The target is large ribosomal subunit protein uL18 from the Patescibacteria group.

Target sequence: MIKVYKSTQQRRQIAVRAKIRKNSTLPRLSVHRSLKFIYAQIIDDKSGNTLAYAFGKDPVEVGQKIAKLSLDAKIKQVVFDRGPYKYHGRIKKLADSARESGLTL

Starting minibinder sequence: ERESVRYLKKMVKDVAKRPKKKLVKQLISILKEAIKEIDDPELKRRIRRFLRIVRKIKKQGKPMPVNL

Here is the predicted structure of the unmutated complex.
Amino acid sequence: MIKVYKSTQQRRQIAVRAKIRKNSTLPRLSVHRSLKFIYAQIIDDKSGNTLAYAFGKDPVEVGQKIAKLSLDAKIKQVVFDRGPYKYHGRIKKLADSARESGLTL
Amino acid sequence: ERESVRYLKKMVKDVAKRPKKKLVKQLISILKEAIKEIDDPELKRRIRRFLRIVRKIKKQGKPMPVNL
């Protein structure tokens, strides 16, 4: 087995490891969306603990809530985890609102 | 709306394992809002049960096994 394959596999591994490192040092702002509601959580992946919840129909309001709760817990910076959703619409509005409210993501 | 109830159920399980005071309060507020906004009466009833459980967790103040 010659190592020609490994340059492509190495690129994929490097991308996966970079993504893991980006997420492993900061809490994660995880979002979930249904037809009517949007949910947000601040998760500490090291402990597996949720640090804050927010919920509502309006993504701007949910973004404001989760940012306030995060800052109250002394968490100024998080990694935005959009999950399976594209970065537009309600997901983008939530992220923009959280940034406007003082959270770095 | 059924997906939303599944997500709320996961949150209830999380606070049952680790009933942090702030998180329990936040979840109670979320469950109350969901009861108002969800239309399906069967799903409303499930969320009302979640609310009773989380209130019991708040009163107890320590981890509690739940069967949901």
């Amino acid at each position: 087995m010659i190592k020609v394959y490994k340059s492509t596999q190495q690129r994929r591994q490097i991308a996966v490891r970079a993504k893991i490192r980006k997420n492993s040092t900061l809490p994660r702002l995880s979002v979930h969306r249904s037809l009517k509601f949007i949910y947000a959580q601040i998760i500490d992946d090291k402990s597996g603990n949720t640090l804050a919840y927010a919920f509502g129909k309006d993504p701007v309001e949910v973004g404001q809530k989760i940012a306030k709760l995060s800052l109250d817990a002394k968490i100024k910076q998080v990694v935005f985890d959009r999950g399976p959703y594209k970065y537009h619409g309600r997901i983008k509005k939530l992220a923009d609102s959280a940034r406007e409210s003082g959270l770095t993501l | 709306e059924r997906e939303s109830v599944r997500y709320l159920k996961k949150m209830v399980k999380d606070v049952a394992k680790r009933p942090k005071k702030k998180l329990v309060k936040q979840l109670i507020s979320i469950l109350k809002e969901a009861i108002k906004e969800i239309d399906d009466p069967e799903l409303k009833r499930r969320i009302r049960r979640f609310l009773r459980i989380v209130r019991k967790i708040k009163k107890q103040g320590k981890p509690m096994p739940v069967n949901l």

All structures and binding outcomes described here are computational predictions, not measurements.

## Candidate 1: E3T and E37L

The predicted verdict on E3T with E37L is an improved binder. In the binder's first helix, T3 rests against target S34, replacing E3's hydrogen bond to target H32. In its second helix, L37 gives up a salt bridge to target K57 and a backbone hydrogen bond to K36, but stays against F37 and K57. Binder Y7 also loses its hydrogen bond to target Q41. Leucine may suit the aromatic ring and lysine's hydrocarbon stem, though neither edit is isolated. This candidate becomes the template, the best design so far, on which further edits are made.

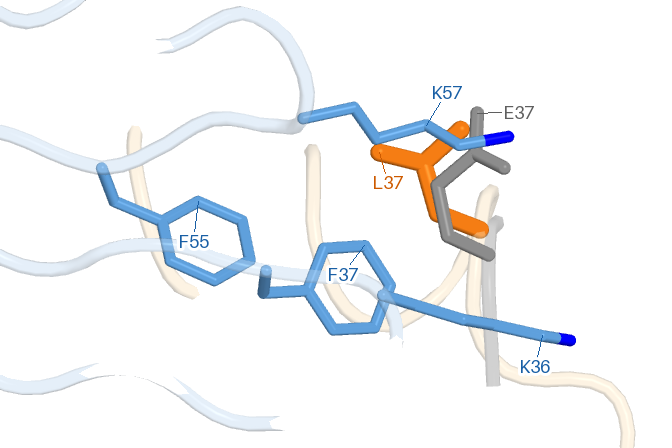
E37L, with the old side chain in gray, the new in orange, and target K36, F37, F55 and K57 in blue. Throughout, dashed lines are the polar contacts of just the one model drawn; only those that persist from model to model count as bonds in the text.

## Candidate 2: D14E and I30V

Should D14E and I30V be made, recognition of the target is expected to deteriorate. Either acid at binder position 14 hydrogen-bonds to target T50 and Y53. Binder I30 spans target Y53, A54 and F55, whereas the shorter valine reaches only F55. Binder S4 and M11 also lose contacts with target S34 and Y39, respectively. Thinner packing may explain the decline, and the template stands.

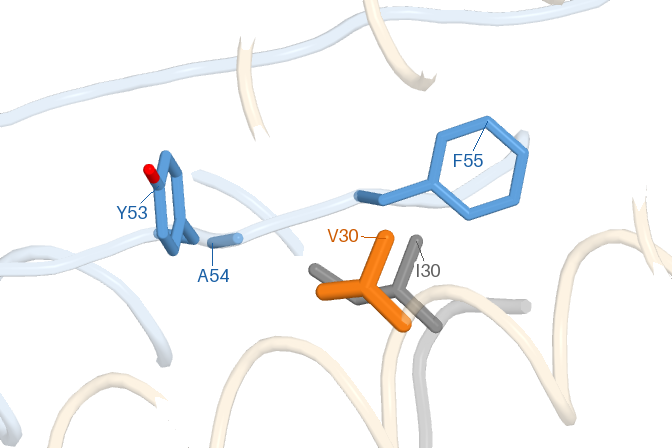
I30V beside target Y53, A54 and F55.

## Candidate 3: Q26N and I30V

The Q26N, I30V variant is predicted to bind more strongly. Binder N26 keeps the hydrogen bond to target Y53's backbone and the contact with L69, and adds packing against Y53. This time V30 reaches both Y53 and F55. Binder L27 and L37 gain contacts with target Y53 and G56, respectively, although the S4 and M11 losses recur. The shorter amide may let the second helix settle closer to the target strand. Both edits enter the template.

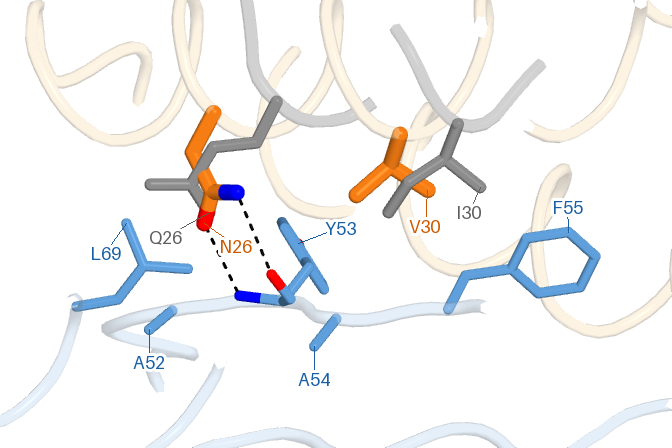
Q26N and I30V beside target A52, Y53, A54, F55 and L69.

## Candidate 4: N26F, V30A and L37Q

For N26F, V30A and L37Q, the computed verdict is a severely impaired binder. It cannot be placed reliably, so its contacts are unknown. Phenylalanine lacks an amide for target Y53's backbone, while alanine and glutamine offer less nonpolar surface to target F55 and F37. Any of these could contribute, and none is kept.

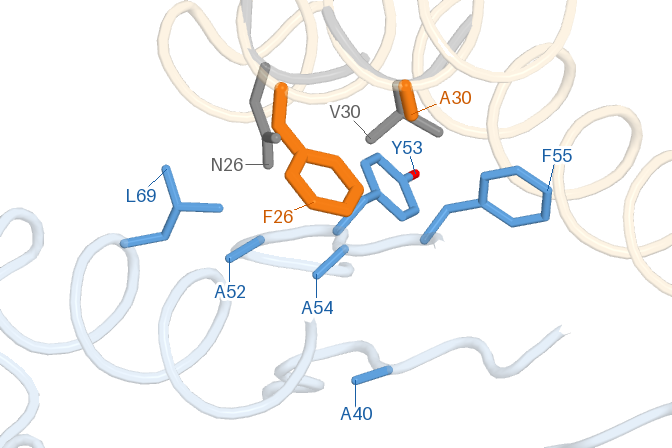
N26F and V30A, overlaid on the template's pose, near target Y53, F55 and L69.

## Candidate 5: D14I and R18Y

With D14I and R18Y, predicted recognition deteriorates sharply. Binder loop residue R18 hydrogen-bonds to target N49, which tyrosine only grazes. Binder I14 brushes target T50 and has no polar side chain to offer it. The salt bridge from binder E1 to target K36 disappears, as does binder L23's packing against target L51 and A52. The interface appears to loosen broadly, and both edits are dropped.

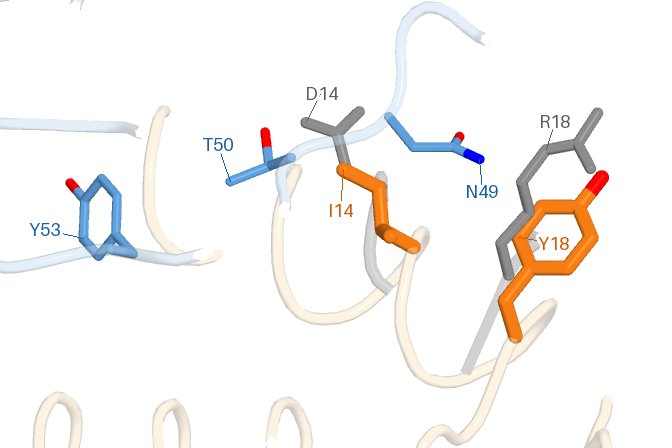
R18Y and D14I beside target N49, T50 and Y53.

## Candidate 6: K22Y, L27F and E33F

The K22Y, L27F, E33F variant is expected to bind far less strongly. No dependable arrangement emerges. In the template, binder K22 skims target D72, L27 meets target Y53, and E33 lies near the like-charged target E61. Three aromatic rings may crowd the second helix, outweighing any relief of repulsion. The template is unchanged.

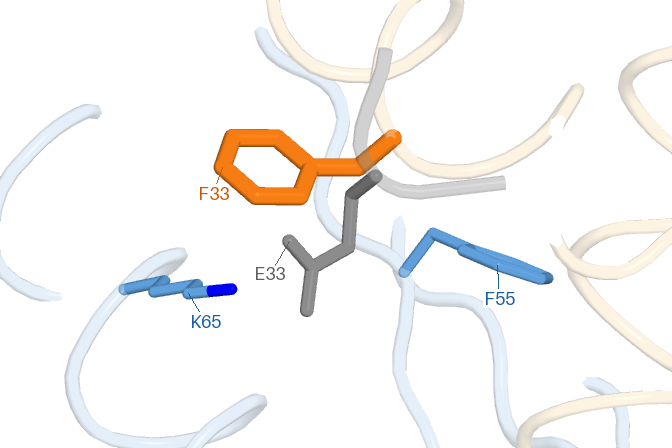
E33F, overlaid on the template's pose, near target F55 and K65.

## Candidate 7: D14E and K22P

D14E with K22P yields a roughly equivalent binder in the prediction. The longer E14 turns marginal contacts with target T50 and Y53 into hydrogen bonds, while P22 loses lysine's faint touch on target D72. Proline's cost within a helix may offset the new bonds, or both edits may matter little. Neither is adopted.

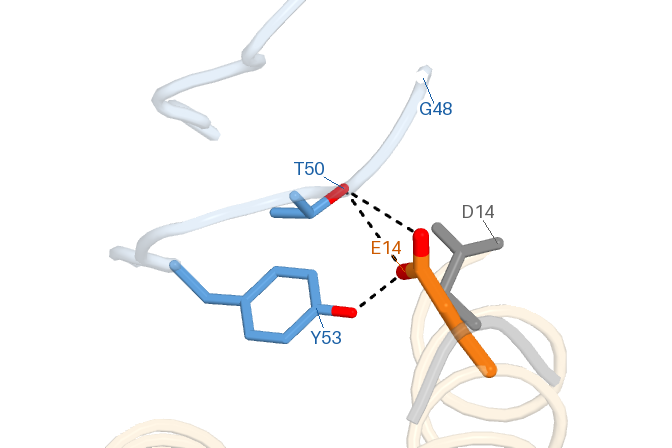
D14E beside target G48, T50 and Y53.

## Candidate 8: Y7I and N26Q

If Y7I and N26Q are made, modelled recognition declines. Binder I7 still lies against target H32 and Y39 but lacks tyrosine's hydrogen bond to H32. Binder Q26 keeps the backbone bond to target Y53 without asparagine's packing there. Elsewhere, binder E1 trades its salt bridge for other contacts with the target loop, and binder S4 and L23 lose some of their hold. Either edit could be responsible, and the template stays.

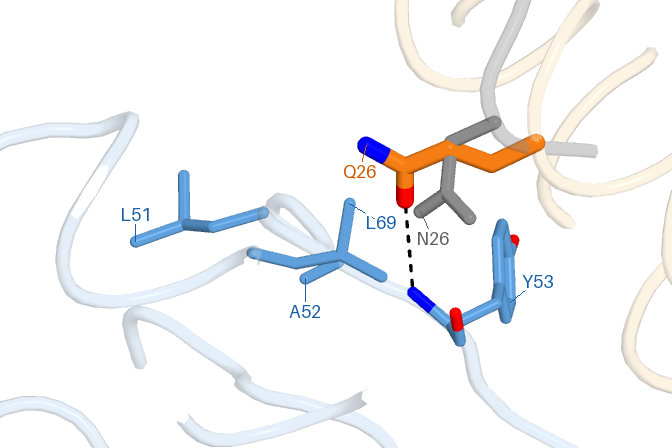
N26Q beside target L51, A52, Y53 and L69.

## Candidate 9: S4A and Y7A

The S4A, Y7A variant is computed to bind less strongly. These first-helix edits remove the hydrogen bonds from S4 to target Y39 and from Y7 to target H32. A4 instead touches target F37 and F55, and A7 retains only Y39. Small nonpolar contacts apparently fail to compensate, so neither edit is retained.

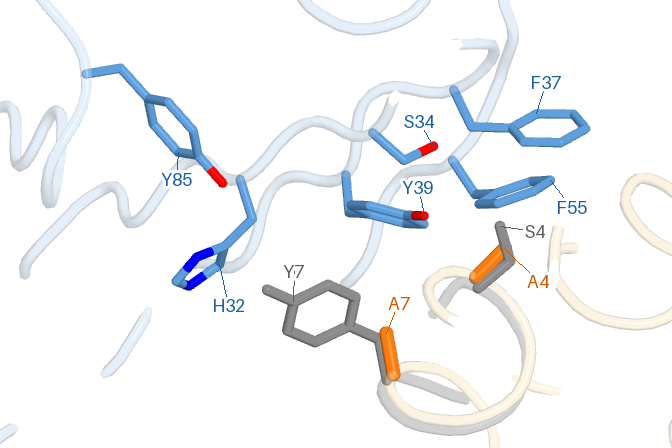
S4A and Y7A beside target H32, F37, Y39 and F55.

## Candidate 10: Y7K, V30E and L37F

The predicted verdict on Y7K, V30E and L37F is a greatly impaired binder. Its position on the target is uncertain. Judging from the template, E30 would press a charge against target Y53 and F55, K7 would remove a ring from beside target H32, and the new phenylalanine might crowd target F37. All three are discarded.

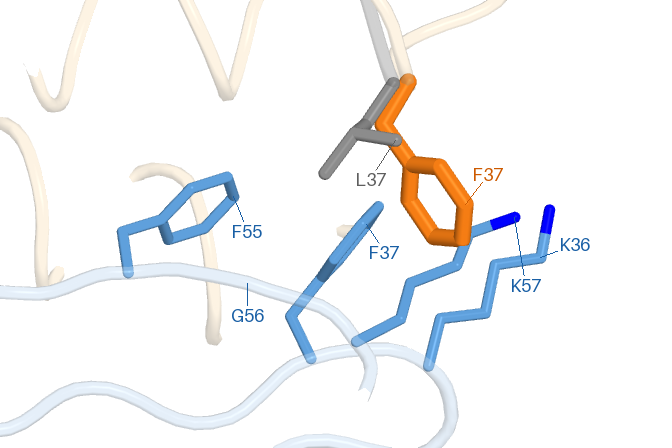
L37F, overlaid on the template's pose, near target F37, G56 and K57.

## Candidate 11: Y7H and R18G

Should Y7H and R18G be made, recognition is predicted to fall steeply. The complex is too uncertain to assign contacts. Histidine may not match tyrosine's reach toward target H32 and Y39, and glycine removes the side chain that bonds to target N49. The template remains.

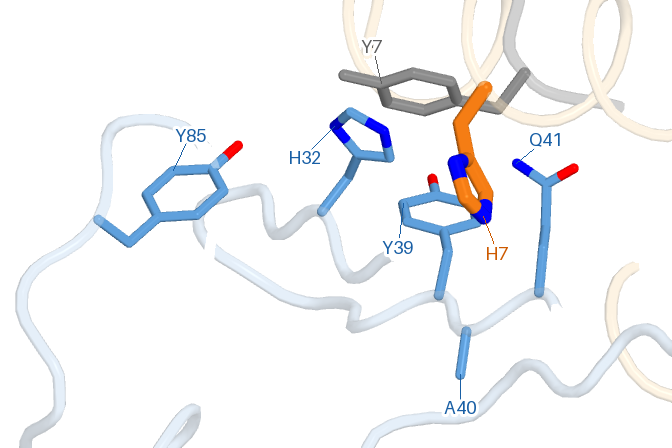
Y7H, overlaid on the template's pose, near target H32, Y39 and Q41.

## Candidate 12: K22Y and A34L

The K22Y, A34L variant has much weaker predicted binding. It finds no reliable placement and is set aside. Binder A34 sits directly against target F55, where leucine may not fit. Binder K22 only skims target D72, but K22Y also appears in candidate 6 and could share the blame.

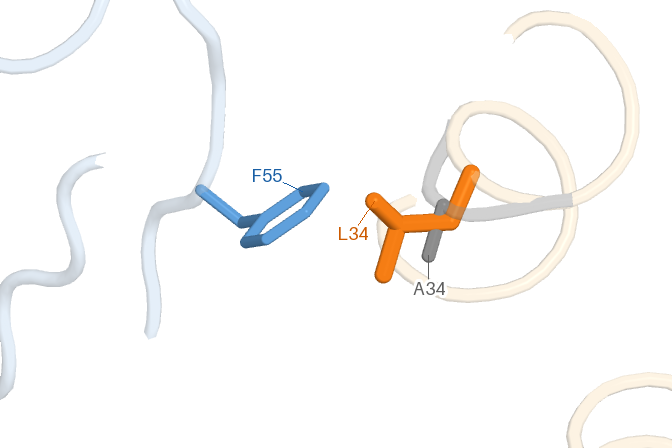
A34L, overlaid on the template's pose, near target F55.

## Candidate 13: Y7R and R18P

Y7R with R18P is modelled as a severely impaired binder. Its contacts cannot be determined. Arginine substitutes a flexible, charged chain for the ring against target H32 and Y39, while proline cannot reproduce R18's side-chain bonding to target N49 and may distort the binder loop. Neither edit goes forward.

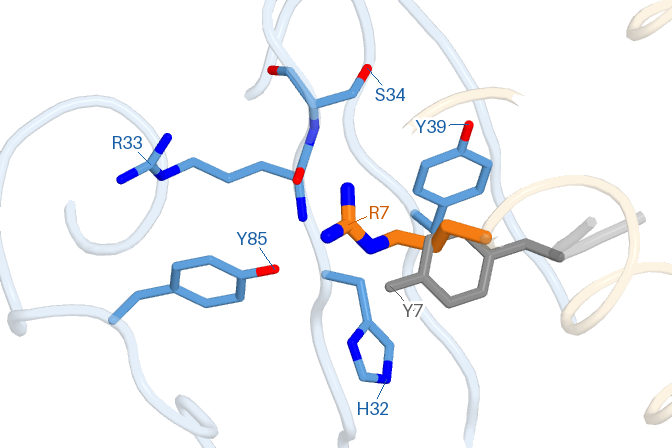
Y7R, overlaid on the template's pose, near target H32, R33 and Y39.

## Candidate 14: R18G, K22Q and D39T

With R18G, K22Q and D39T, recognition is expected to deteriorate. Binder G18 lets go of target N49, Q22 makes no lasting contact, and T39 only brushes target K36, where D39 forms a salt bridge. Losing polar links from two binder loops plausibly explains the decline. The template holds.

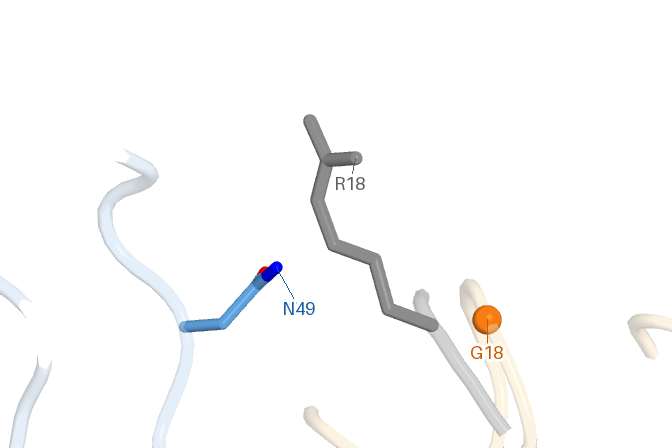
R18G beside target N49.

## Candidate 15: Y7L, V15F and N26M

The Y7L, V15F, N26M variant is predicted to bind far less strongly. No trustworthy structure shows why. The side chains of binder L7 and M26 cannot replace the hydrogen bonds to target H32 and Y53, and F15 adds bulk where valine already meets Y53. The edits are rejected.

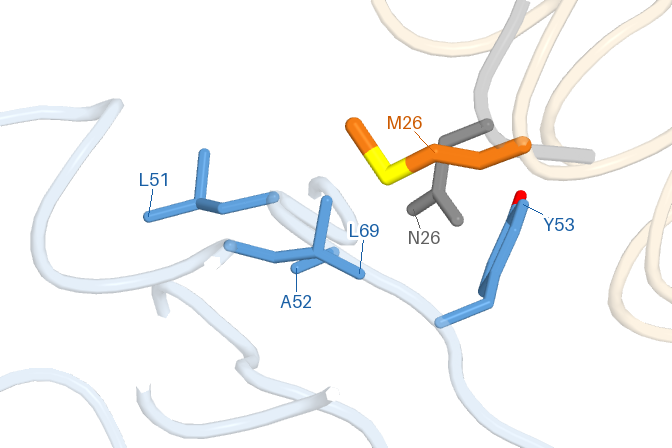
N26M beside target L51, A52, Y53 and L69.

## Candidate 16: L23I, N26D and E33R

The computed verdict on L23I, N26D and E33R is a greatly impaired binder. Its binding arrangement is unresolved. Binder L23 lies along target T50 through Y53, a fit that isoleucine's branching may disturb, and D26 would bring a charge beside target L69. Any attraction between R33 and target E61 seems insufficient, and the template is kept.

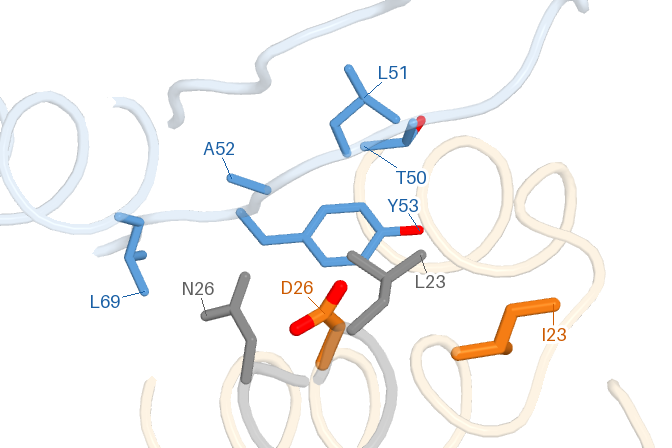
N26D and L23I, overlaid on the template's pose, near target T50, L51, A52, Y53 and L69.

## Candidate 17: D14E, K36R and Q60A

Should D14E, K36R and Q60A be made, predicted recognition improves. Binder E14 again hydrogen-bonds to target T50 and Y53, while binder D39 loses its salt bridge to target K36. Binder positions 36 and 60, in the second and third helices, make no sustained target contact before or after. Because the same E14 bonds bring no net gain in candidate 7, contacts alone do not explain this result. All three edits join the template.

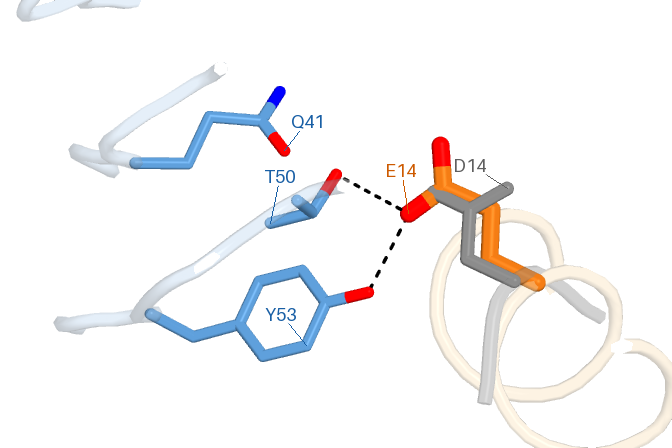
D14E beside target Q41, T50 and Y53.

## Candidate 18: Y7Q, N26L and I38F

The Y7Q, N26L, I38F variant is expected to bind much less strongly. It cannot be positioned with confidence. Likely costs are the missing ring against target H32 and Y39, the missing amide at target Y53, and added bulk where binder I38 meets target F37. None is carried forward.

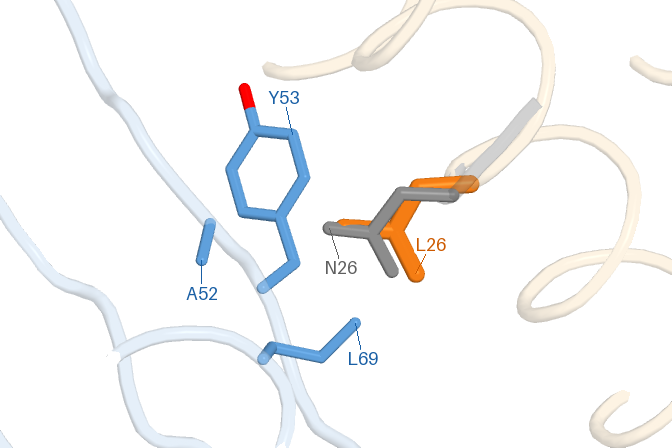
N26L beside target A52, Y53 and L69.

## Final design and target preferences

Candidate 17 is the best design, with far better predicted binding than the start and a confidently modelled interface. It carries E3T, D14E, Q26N, I30V, K36R, E37L and Q60A.

Final sequence: ERTSVRYLKKMVKEVAKRPKKKLVKNLISVLKEAIRLIDDPELKRRIRRFLRIVRKIKKAGKPMPVNL

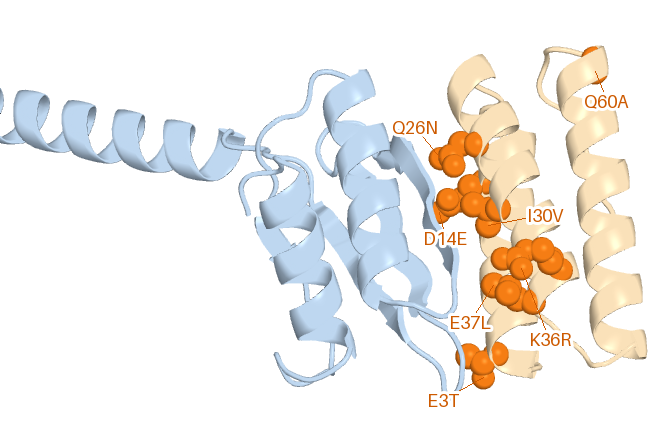
The final complex, with the target in pale blue, the binder in pale orange, and side chains that differ from the start as orange spheres.

The predictions favor a compact nonpolar face over the target strand around Y53 and F55 and the nearby F37. On the binder, this means leucine at 23, 27 and 37, valine at 30 when paired with N26, alanine at 34 and isoleucine at 38. Polar binder residues complete the interface: a short, neutral amide at 26 for target Y53's backbone, serine at 4 for Y39, tyrosine at 7 against H32 and Y39, glutamate at 14 for T50 and Y53, and arginine at 18 beside N49.

Since edits always come in groups, individual preferences remain inferences. With that caveat, the predictions disfavor replacing binder Y7, R18 or N26, placing charge at 26 or 30, and adding bulk at closely fitted positions such as 27, 34 and 38.